# Antibody Fv variants against PurS

The target is phosphoribosylformylglycinamidine synthase subunit PurS.

Target sequence: MTAFTATVTVRLKRGVLDPEAETTQRSLERLGFDLNDLRSADVFELDLDADSAEDAAERAEEMAERLLANPTIHDYDIEVTDAE

Starting Fv, numbered sequentially along each chain: VH: QVQLTESGPGLVAPSQSLSITCTVSGFSLTNSRIHWVRQPPGKGLEWLVVIGILGKKRYNSALKSRLSISKDNSKSQVFLKMNSLQTDDTAMYYCARGLLMEYWGQGTTLTVSS VL: DIELTQSPATLSVTPGDSVSLSCRASQSISDKLHWYQQKSHESPRLLIKYVTILMSGIPSRFSGSGSGTDFTLSINSVETEDFGMYFCQQNKSGVLTFGGGTKLEIK

Predicted complex (target, then binder):
């Protein structure tokens, strides 16, 4: 068992409406910032012990599928790094 | 917007090798689990192989000696290779994305016949 | 190797009937059992994940139950668009298997 950090980044799929992001962009534009687009993401950093980076990634993938994301409207990306 | 499209030779002779390509769009291949599944005419689904999000490969144990999977992230393509084809390898071949195969291609037909 | 045995092989029903499809695993797979629907000339579609969780857009007349080795897909009041093949699939160990399928057909 080795300590890993699995980072799960959850974003809305392209083409899914995001009124909150759109409102945030308009607010920044009223403050004088020029933007072509604004998107946001949720990031989950999971500290876990696993036999390998691949095992850590598989466990994080299941966590995303079961809870952290809604596959209909989200995409997610997983990165794994050694904690040590 | 997630799309997977299979392409292959259609017809091959027995004992030859198969190469089928899955071309993907709407997602990053480097962060994706991709499976190959086949379906003989009038029969059920048979899972063949997967390449995981960090590149780990797992195979249907009965077919492992004849299968390989690889990917080219820059071309957004995943490749299935199968050696020593027999007539019972005739099937529709699908690629699918996700831990639970949430997205499927339309499939491509392979016929193995003399 | 984990085998999945589906029964019956064929169900012939009239629209409006309620049906149950069985999937039995050769060893315990916990709740790692998923159901797929395949209509004629179409790719399979994930219907239910983890025994009981309906995918978005799947009608509530579909439901799943079971645990361990015995699993059931139920359809309350079958509609004409429900006819086709149904497959169970397990992913307990990262090596996947499908059941042989149940054909749901009009009587």
């Amino acid at each position: 068992m080795t300590a890993f950090t699995a980072t799960v980044t959850v974003r809305l799929k392209r083409g899914v409406l995001d009124p909150e992001a759109e409102t945030t962009q308009r607010s920044l534009e009223r403050l004088g910032f020029d933007l072509n687009d604004l998107r946001s993401a949720d990031v989950f950093e999971l500290d876990l012990d696993a036999d390998s980076a691949e095992d850590a990634a598989e466990r994080a993938e299941e966590m995303a599928e079961r809870l952290l994301a809604n596959p209909t409207i989200h995409d997610y990306d997983i990165e794994v790094t050694d904690a040590e | 917007q997630v799309q997977l499209t299979e392409s292959g030779p259609g017809l091959v002779a027995p004992s030859q090798s198969l190469s089928i390509t899955c071309t993907v769009s709407g997602f990053s291949l480097t962060n994706s689990r991709i499976h190959w599944v086949r379906q003989p005419p009038g029969k059920g689904l048979e899972w063949l192989v997967v390449i995981g999000i960090l590149g780990k490969k797992r195979y249907n144990s009965a077919l492992k000696s004849r299968l390989s999977i690889s990917k080219d992230n820059s071309k957004s393509q995943v490749f299935l290779k199968m050696n020593s084809l027999q007539t019972d390898d005739t099937a529709m071949y699908y690629c699918a994305r996700g831990l639970l195969m949430e997205y499927w291609g339309q499939g491509t037909t392979l016929t193995v016949s003399s | 190797d984990i085998e999945l045995t589906q029964s019956p092989a064929t169900l012939s029903v009239t629209p409006g009937d309620s049906v149950s499809l069985s999937c039995r695993a050769s060893q315990s797979i916990s709740d790692k059992l998923h159901w797929y629907q395949q209509k004629s000339h179409e790719s399979p579609r994930l219907l239910i994940k983890y025994v009981t969780i309906l995918m978005s857009g799947i009608p509530s007349r579909f439901s799943g139950s079971g645990s361990g080795t015995d699993f059931t897909l139920s359809i309350n009041s079958v509609e004409t668009e429900d006819f086709g093949m149904y497959f169970c699939q397990q992913n307990k160990s990262g090596v996947l298997t499908f059941g042989g399928g149940t054909k749901l057909e009009i009587k």

Every structure and binding outcome described here is a computational prediction, not a measurement.

## Heavy-chain Arg33→Tyr/Arg58→His/Leu99→Ile

This variant is predicted to bind far more weakly than the starting Fv, the first incumbent. Heavy-chain Arg33 and Arg58 originally form salt bridges with Glu61 and Glu58, respectively, on an acidic target helix, while heavy-chain Leu99 rests against target Glu61 and Glu62. The variant cannot be placed reliably. Lost positive charge is a plausible cause, though no replacement is isolated.

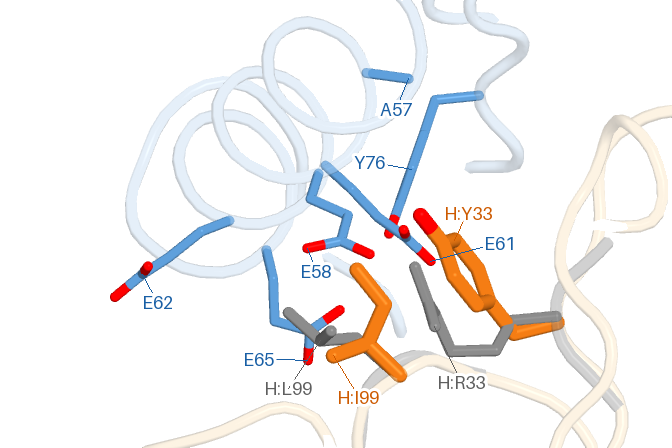
Heavy-chain Leu99→Ile/Arg33→Tyr overlaid on the incumbent's pose near target Glu61 and Glu62, with old side chains gray, new ones orange and target residues blue. Only one of the repeated predictions is pictured each time, with dashes for its possible hydrogen bonds; the text goes by what most predictions agree on, which may be fewer bonds.

## Heavy-chain Leu99→Ser/Tyr103→Thr

Predicted binding is much weaker with this CDR-H3 pair. In the incumbent, heavy-chain Leu99 covers target Glu61 and Glu62, and heavy-chain Tyr103 hydrogen-bonds to target Lys13. The shorter side chains may fall short of these partners, but the model is too uncertain to show it.

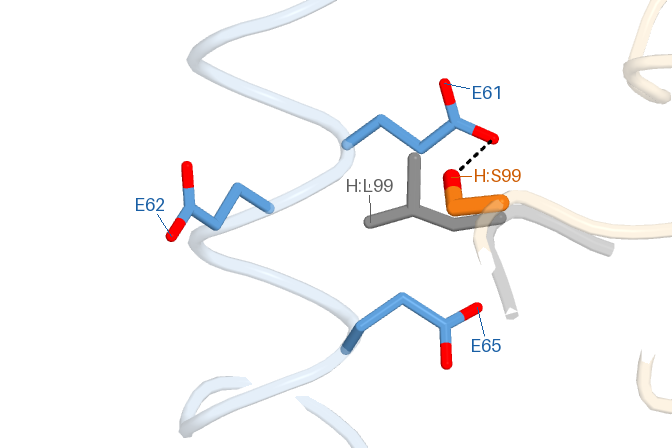
Heavy-chain Leu99→Ser beside target Glu61, Glu62 and Glu65.

## Heavy-chain Ile53→Leu/Leu54→Met and light-chain Tyr50→Leu

Together these replacements are predicted to impair binding severely. Heavy-chain Ile53, in CDR-H2, normally sits against target Ala57, Glu61 and Ile78, and its neighbor Leu54 against target Ala53, Glu54 and Ala57. Light-chain Tyr50 leans on target Arg66. The new residues are all hydrophobic, yet no dependable pose emerges, suggesting that shape matters at one or more sites.

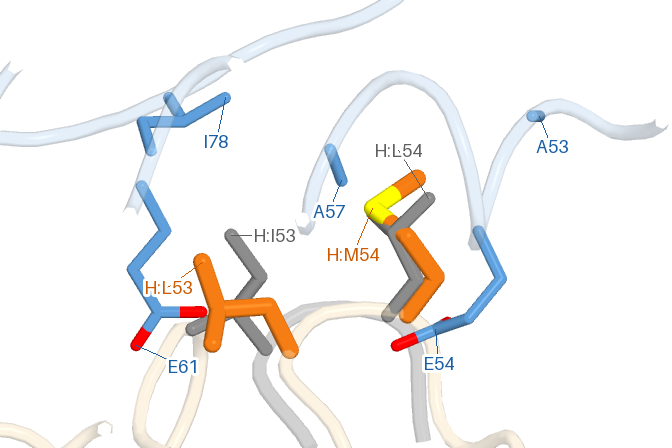
Heavy-chain Ile53→Leu/Leu54→Met near target Ala53, Ala57, Glu61 and Ile78.

## Heavy-chain Leu54→Pro

Proline here is predicted to be very damaging. The leucine it replaces covers target Ala53, Glu54 and Ala57, and the variant has no well-defined binding position. Proline probably gives up that nonpolar cover and may also distort CDR-H2.

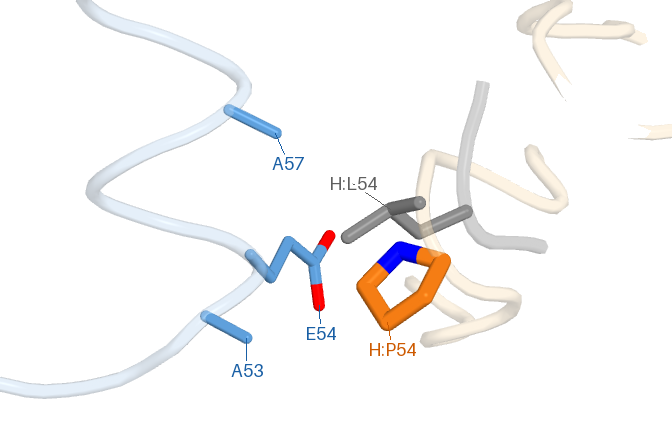
Heavy-chain Leu54→Pro next to target Ala53, Glu54 and Ala57.

## Heavy-chain Glu102→Thr and light-chain Tyr50→Asp

The pair is predicted to bind much more weakly. Heavy-chain Glu102 lies near the like-charged target Glu65, so threonine might relieve repulsion. Aspartate, however, removes the light-chain ring that meets target Arg66 and adds negative charge near an acidic helix. That cost may dominate, although the new contacts cannot be established.

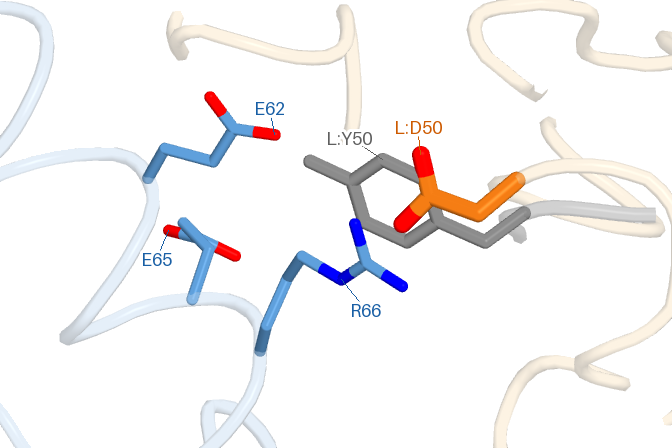
Light-chain Tyr50→Asp with target Glu62, Glu65 and Arg66.

## Light-chain Asp31→Ala/Ser56→Asn

These replacements are predicted to impair binding. In the incumbent, light-chain Asp31 forms a salt bridge with target Arg66, and light-chain Ser56 touches Thr72 in a target loop. Alanine cannot keep the charge pair, a reasonable explanation that the variant's uncertain pose leaves unconfirmed.

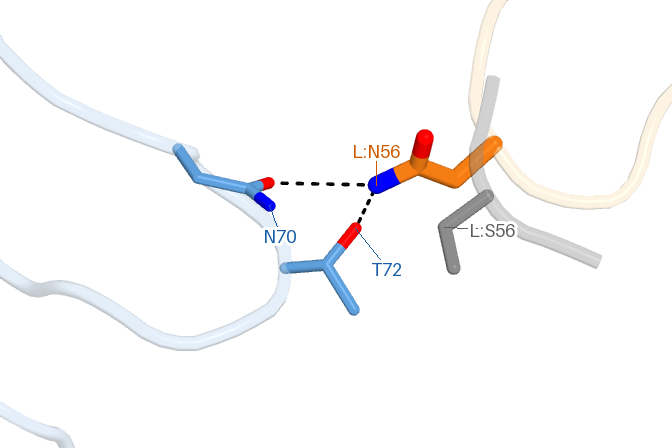
Light-chain Ser56→Asn near target Asn70 and Thr72.

## Heavy-chain Lys56→Arg

With arginine, the Fv is predicted to bind more tightly. The CDR-H2 lysine only rests against target Glu54. Arginine keeps that contact, hydrogen-bonds to target Ser52 and forms salt bridges with target Asp55 and Glu58. Since the charge is unchanged, the gain likely comes from the broad guanidinium group reaching several partners at the start of the helix. This variant becomes the incumbent.

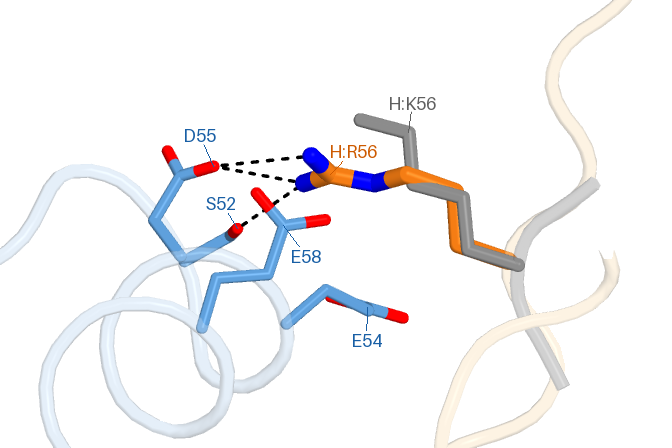
Heavy-chain Lys56→Arg among target Ser52, Glu54, Asp55 and Glu58.

## Heavy-chain Ile34→Leu/Arg56→Lys/Glu102→Asp

Predicted binding is weaker than the new incumbent's. Heavy-chain Lys56 retains target Glu54 and Asp55 but loses Ser52 and Glu58, while neither heavy-chain Leu34 nor Asp102 steadily touches the target.

Elsewhere, heavy-chain Asn31, Ile53 and Leu54 lose contacts with the target strand carrying Ile78 and Val80. New links from heavy-chain Asn31 to target Asp77 and heavy-chain Arg58 to target Asp55 apparently do not compensate. The result fits a preference for Arg56, which is kept.

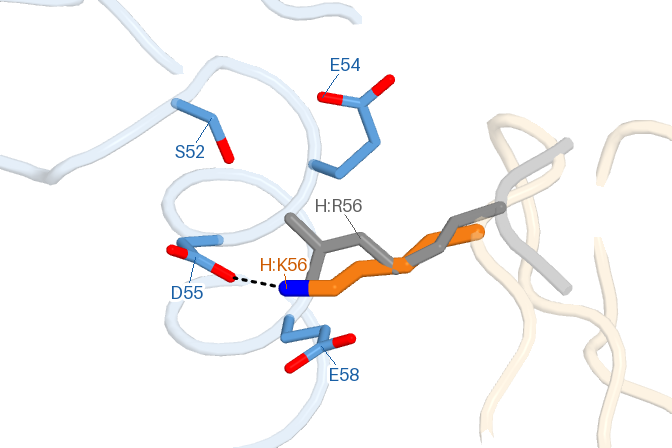
Heavy-chain Arg56→Lys facing target Ser52, Glu54, Asp55 and Glu58.

## Heavy-chain Glu102→Arg and light-chain Lys32→Tyr

This combination is predicted to be advantageous. Heavy-chain Arg102 removes a negative charge near target Glu65 and lies against target Pro71. Light-chain Tyr32 trades lysine's salt bridge with target Glu62 for a hydrogen bond and packing with the same residue. Less repulsion, more buried surface or both could account for the gain. Both replacements pass into the incumbent.

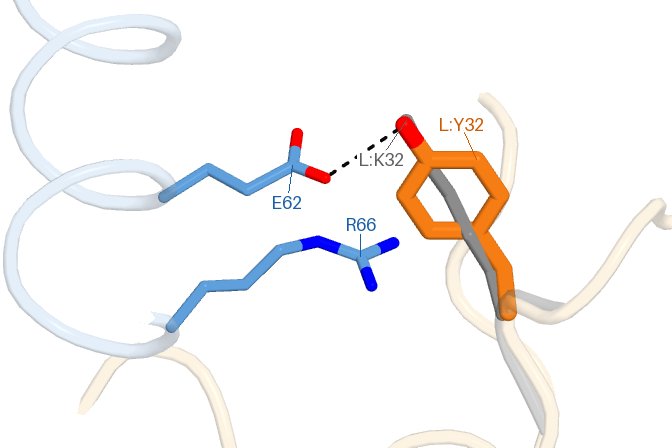
Light-chain Lys32→Tyr beside target Glu62 and Arg66.

## Heavy-chain Leu54→Ile

The isoleucine variant is predicted to bind more weakly. It still meets target Ala53, Glu54 and Ala57 but misses Val80, which leucine reaches in the incumbent. The hydrogen bond from light-chain Ser56 to target Thr72 also disappears. Branching nearer the backbone seems less suited to spanning the target's helix and strand.

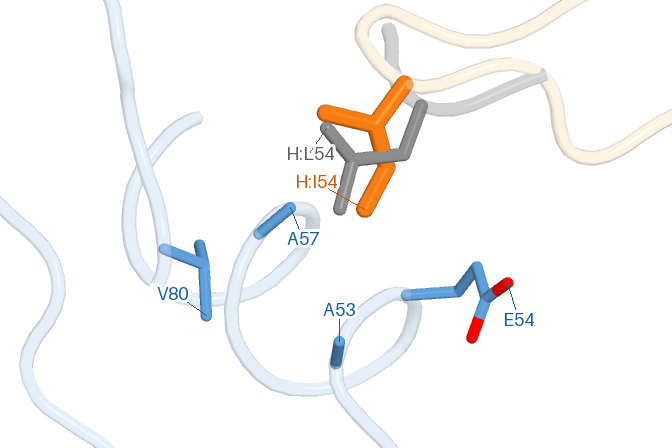
Heavy-chain Leu54→Ile with target Ala53, Glu54, Ala57 and Val80.

## Heavy-chain Ile53→Met/Leu99→Gln and light-chain Ser56→Asp

This set is predicted to be severely damaging. It alters heavy-chain Ile53 at target Ala57, Glu61 and Ile78, heavy-chain Leu99 across target Glu61, Glu62 and Glu65, and the light-chain serine bonded to target Thr72. No trustworthy pose results, so poorer packing and the extra negative charge both remain possible causes.

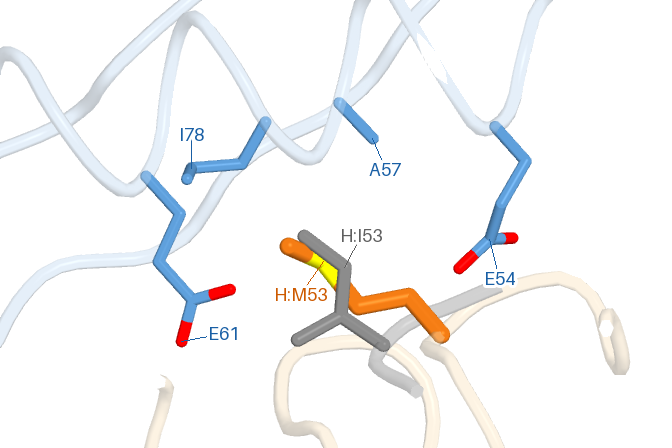
Heavy-chain Ile53→Met near target Glu54, Ala57, Glu61 and Ile78.

## Heavy-chain Ile53→Met/Tyr103→Thr and light-chain Tyr50→Glu

Predicted binding is far weaker for this variant. Heavy-chain Tyr103 only grazes target Lys13 and Pro71 in the incumbent. Heavy-chain Ile53 at target Ala57, Glu61 and Ile78, and light-chain Tyr50 at target Arg66, are more closely engaged. Their replacement is the likelier cause, but the variant's interface is unresolved.

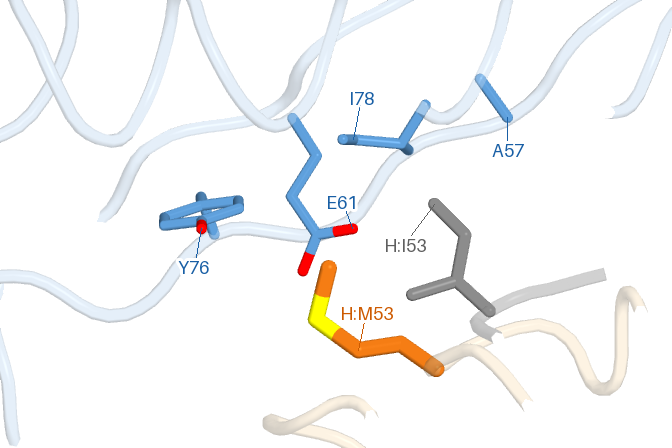
Heavy-chain Ile53→Met amid target Ala57, Glu61, Tyr76 and Ile78.

## Heavy-chain Tyr103→Ala

Alanine is predicted to be tolerated, leaving binding about the same. The ring's glancing contacts with target Lys13 and Pro71 vanish, as does the hydrogen bond between light-chain Ser56 and target Thr72, so these appear to contribute little here. The incumbent keeps its tyrosine.

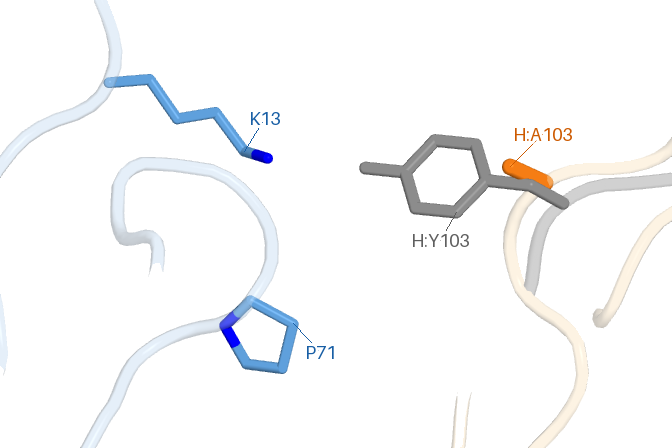
Heavy-chain Tyr103→Ala near target Lys13 and Pro71.

## Light-chain Tyr50→Pro

This single replacement is predicted to impair binding sharply. The CDR-L2 ring no longer lies against target Arg66, and the complex cannot be modelled with confidence. Aromatic rings suit arginine's flat, charged end, but proline could also disturb the loop backbone.

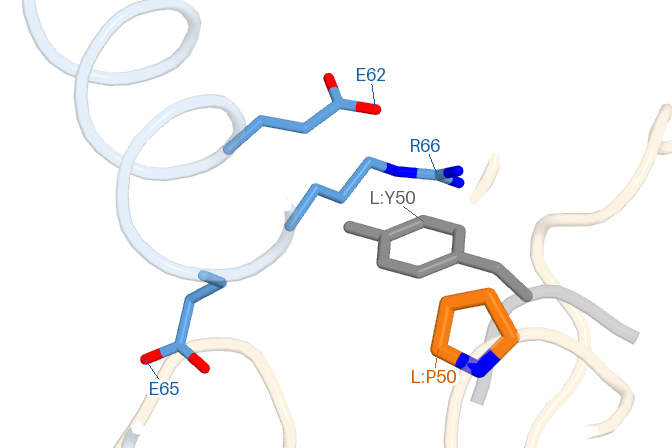
Light-chain Tyr50→Pro opposite target Glu62, Glu65 and Arg66.

## Heavy-chain Leu99→Ala

Shortening this side chain makes predicted binding weaker. Alanine still touches target Glu61 and Glu65 but loses Glu62, and heavy-chain Leu100 comes away from target Glu65. Leucine's bulk probably helps by covering the nonpolar stems of these glutamates.

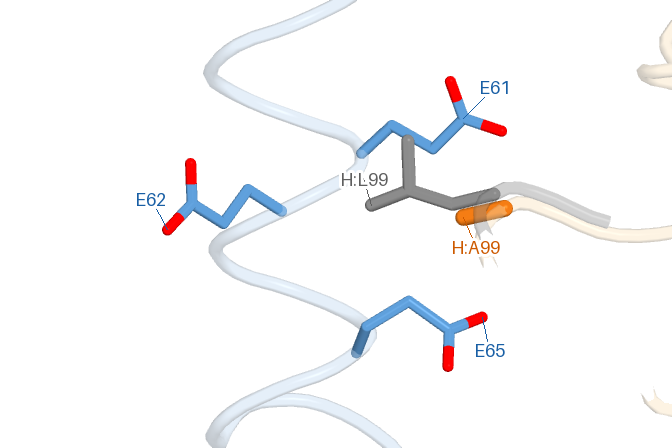
Heavy-chain Leu99→Ala alongside target Glu61, Glu62 and Glu65.

## Heavy-chain Arg56→Glu and light-chain Tyr32→Phe

The variant is predicted to bind far more weakly. Heavy-chain Glu56 still touches target Glu54 but loses arginine's bonds to target Ser52, Asp55 and Glu58. Light-chain Phe32 rests on target Glu62 without a hydroxyl to bond to it, and light-chain Ser56 loses its bond to target Thr72.

Heavy-chain Arg58 picks up target Asp55, and light-chain Tyr50 picks up target Glu62, without making up the difference. Charge reversal at an acidic patch is the likeliest cause, though it is not tested alone.

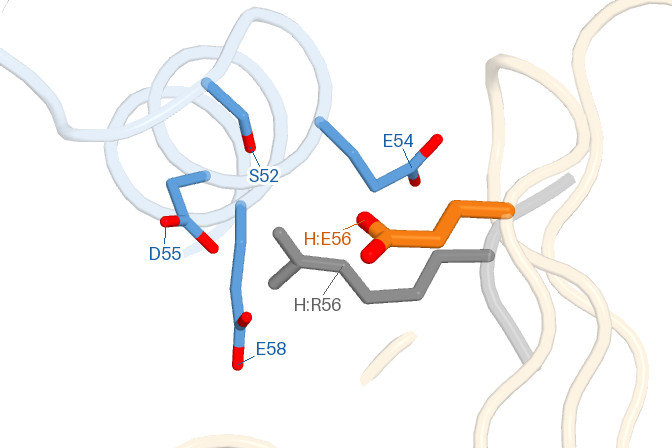
Heavy-chain Arg56→Glu beside target Ser52, Glu54, Asp55 and Glu58.

## Heavy-chain Asn31→Gly and light-chain Lys49→Tyr/Ser93→Asp

Jointly, these replacements are predicted to improve binding. Heavy-chain Gly31 gives up asparagine's packing and backbone hydrogen bond at target Ile78. In the light-chain framework, Tyr49 merely brushes target Glu65 and Pro71, where lysine held Glu65 by a salt bridge and a backbone hydrogen bond. Light-chain position 93 has no steady target contact before or after.

These changes do not explain the gain. Heavy-chain Arg102 forms a salt bridge with target Glu65 in this variant, which may contribute. All three replacements enter the incumbent.

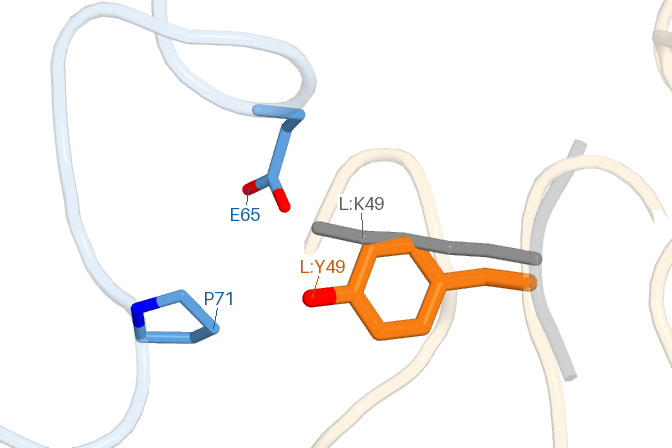
Light-chain Lys49→Tyr near target Glu65 and Pro71.

## Light-chain Asp31→Trp/Ser56→Leu

This pair is predicted to be highly damaging. Light-chain Trp31 touches target Arg66 without aspartate's salt bridge, and light-chain Leu56 touches target Thr72 without serine's hydrogen bond. The salt bridge is probably the greater loss, since that hydrogen bond also disappears in the tolerated heavy-chain Tyr103→Ala variant. Added bulk may matter too.

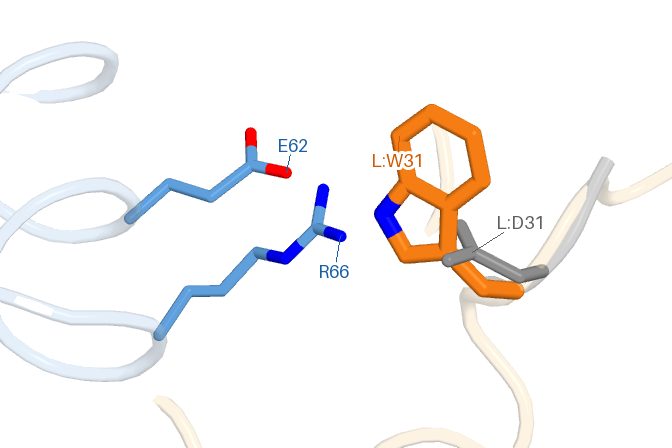
Light-chain Asp31→Trp next to target Glu62 and Arg66.

## Heavy-chain Asn31→Gly/Lys56→Arg/Glu102→Arg and light-chain Lys32→Tyr/Lys49→Tyr/Ser93→Asp

The best design overall carries these six replacements. It is predicted to bind far more tightly than the starting Fv, and its interface is modelled with confidence.

Final Fv: VH: QVQLTESGPGLVAPSQSLSITCTVSGFSLTGSRIHWVRQPPGKGLEWLVVIGILGRKRYNSALKSRLSISKDNSKSQVFLKMNSLQTDDTAMYYCARGLLMRYWGQGTTLTVSS VL: DIELTQSPATLSVTPGDSVSLSCRASQSISDYLHWYQQKSHESPRLLIYYVTILMSGIPSRFSGSGSGTDFTLSINSVETEDFGMYFCQQNKDGVLTFGGGTKLEIK

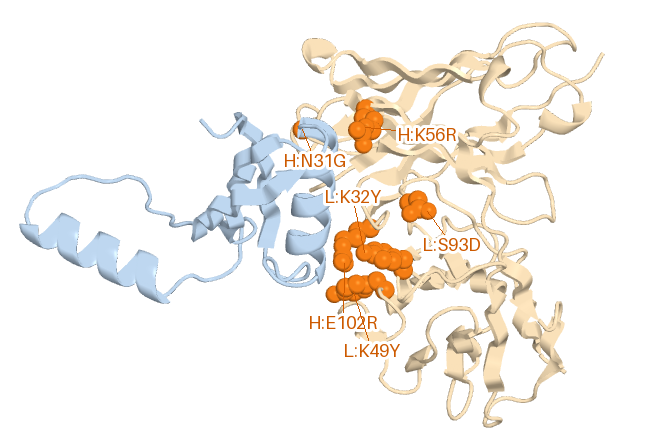
The whole final complex, with the target pale blue, the Fv pale orange and side chains that differ from the start as orange spheres.

Against PurS, the predictions favor positive charge along the acidic helix. Heavy-chain Arg33, Arg58 and Arg102 pair with target Glu61, Glu58 and Glu65, respectively. Heavy-chain Arg56 reaches target Ser52, Asp55 and Glu58, and is the only replacement whose predicted benefit is shown on its own.

They also favor well-fitted aliphatic side chains: heavy-chain Ile53 and Leu54 link target Ala57 to the strand residues Ile78 and Val80, while heavy-chain Leu99 and Leu100 cover the target's glutamates. Single replacements support leucine at heavy-chain positions 54 and 99. Target Arg66 is best met by acidic light-chain Asp31 and aromatic light-chain Tyr50, and target Glu62 by the ring and hydroxyl of light-chain Tyr32, though this evidence comes mostly from combined replacements. Heavy-chain Tyr103 appears dispensable.

The predictions argue against proline at heavy-chain 54 or light-chain 50, and against shrinking or rebranching the packed leucines. With less certainty about individual causes, they also disfavor an acid at heavy-chain 56 and the loss of the salt bridge to target Arg66.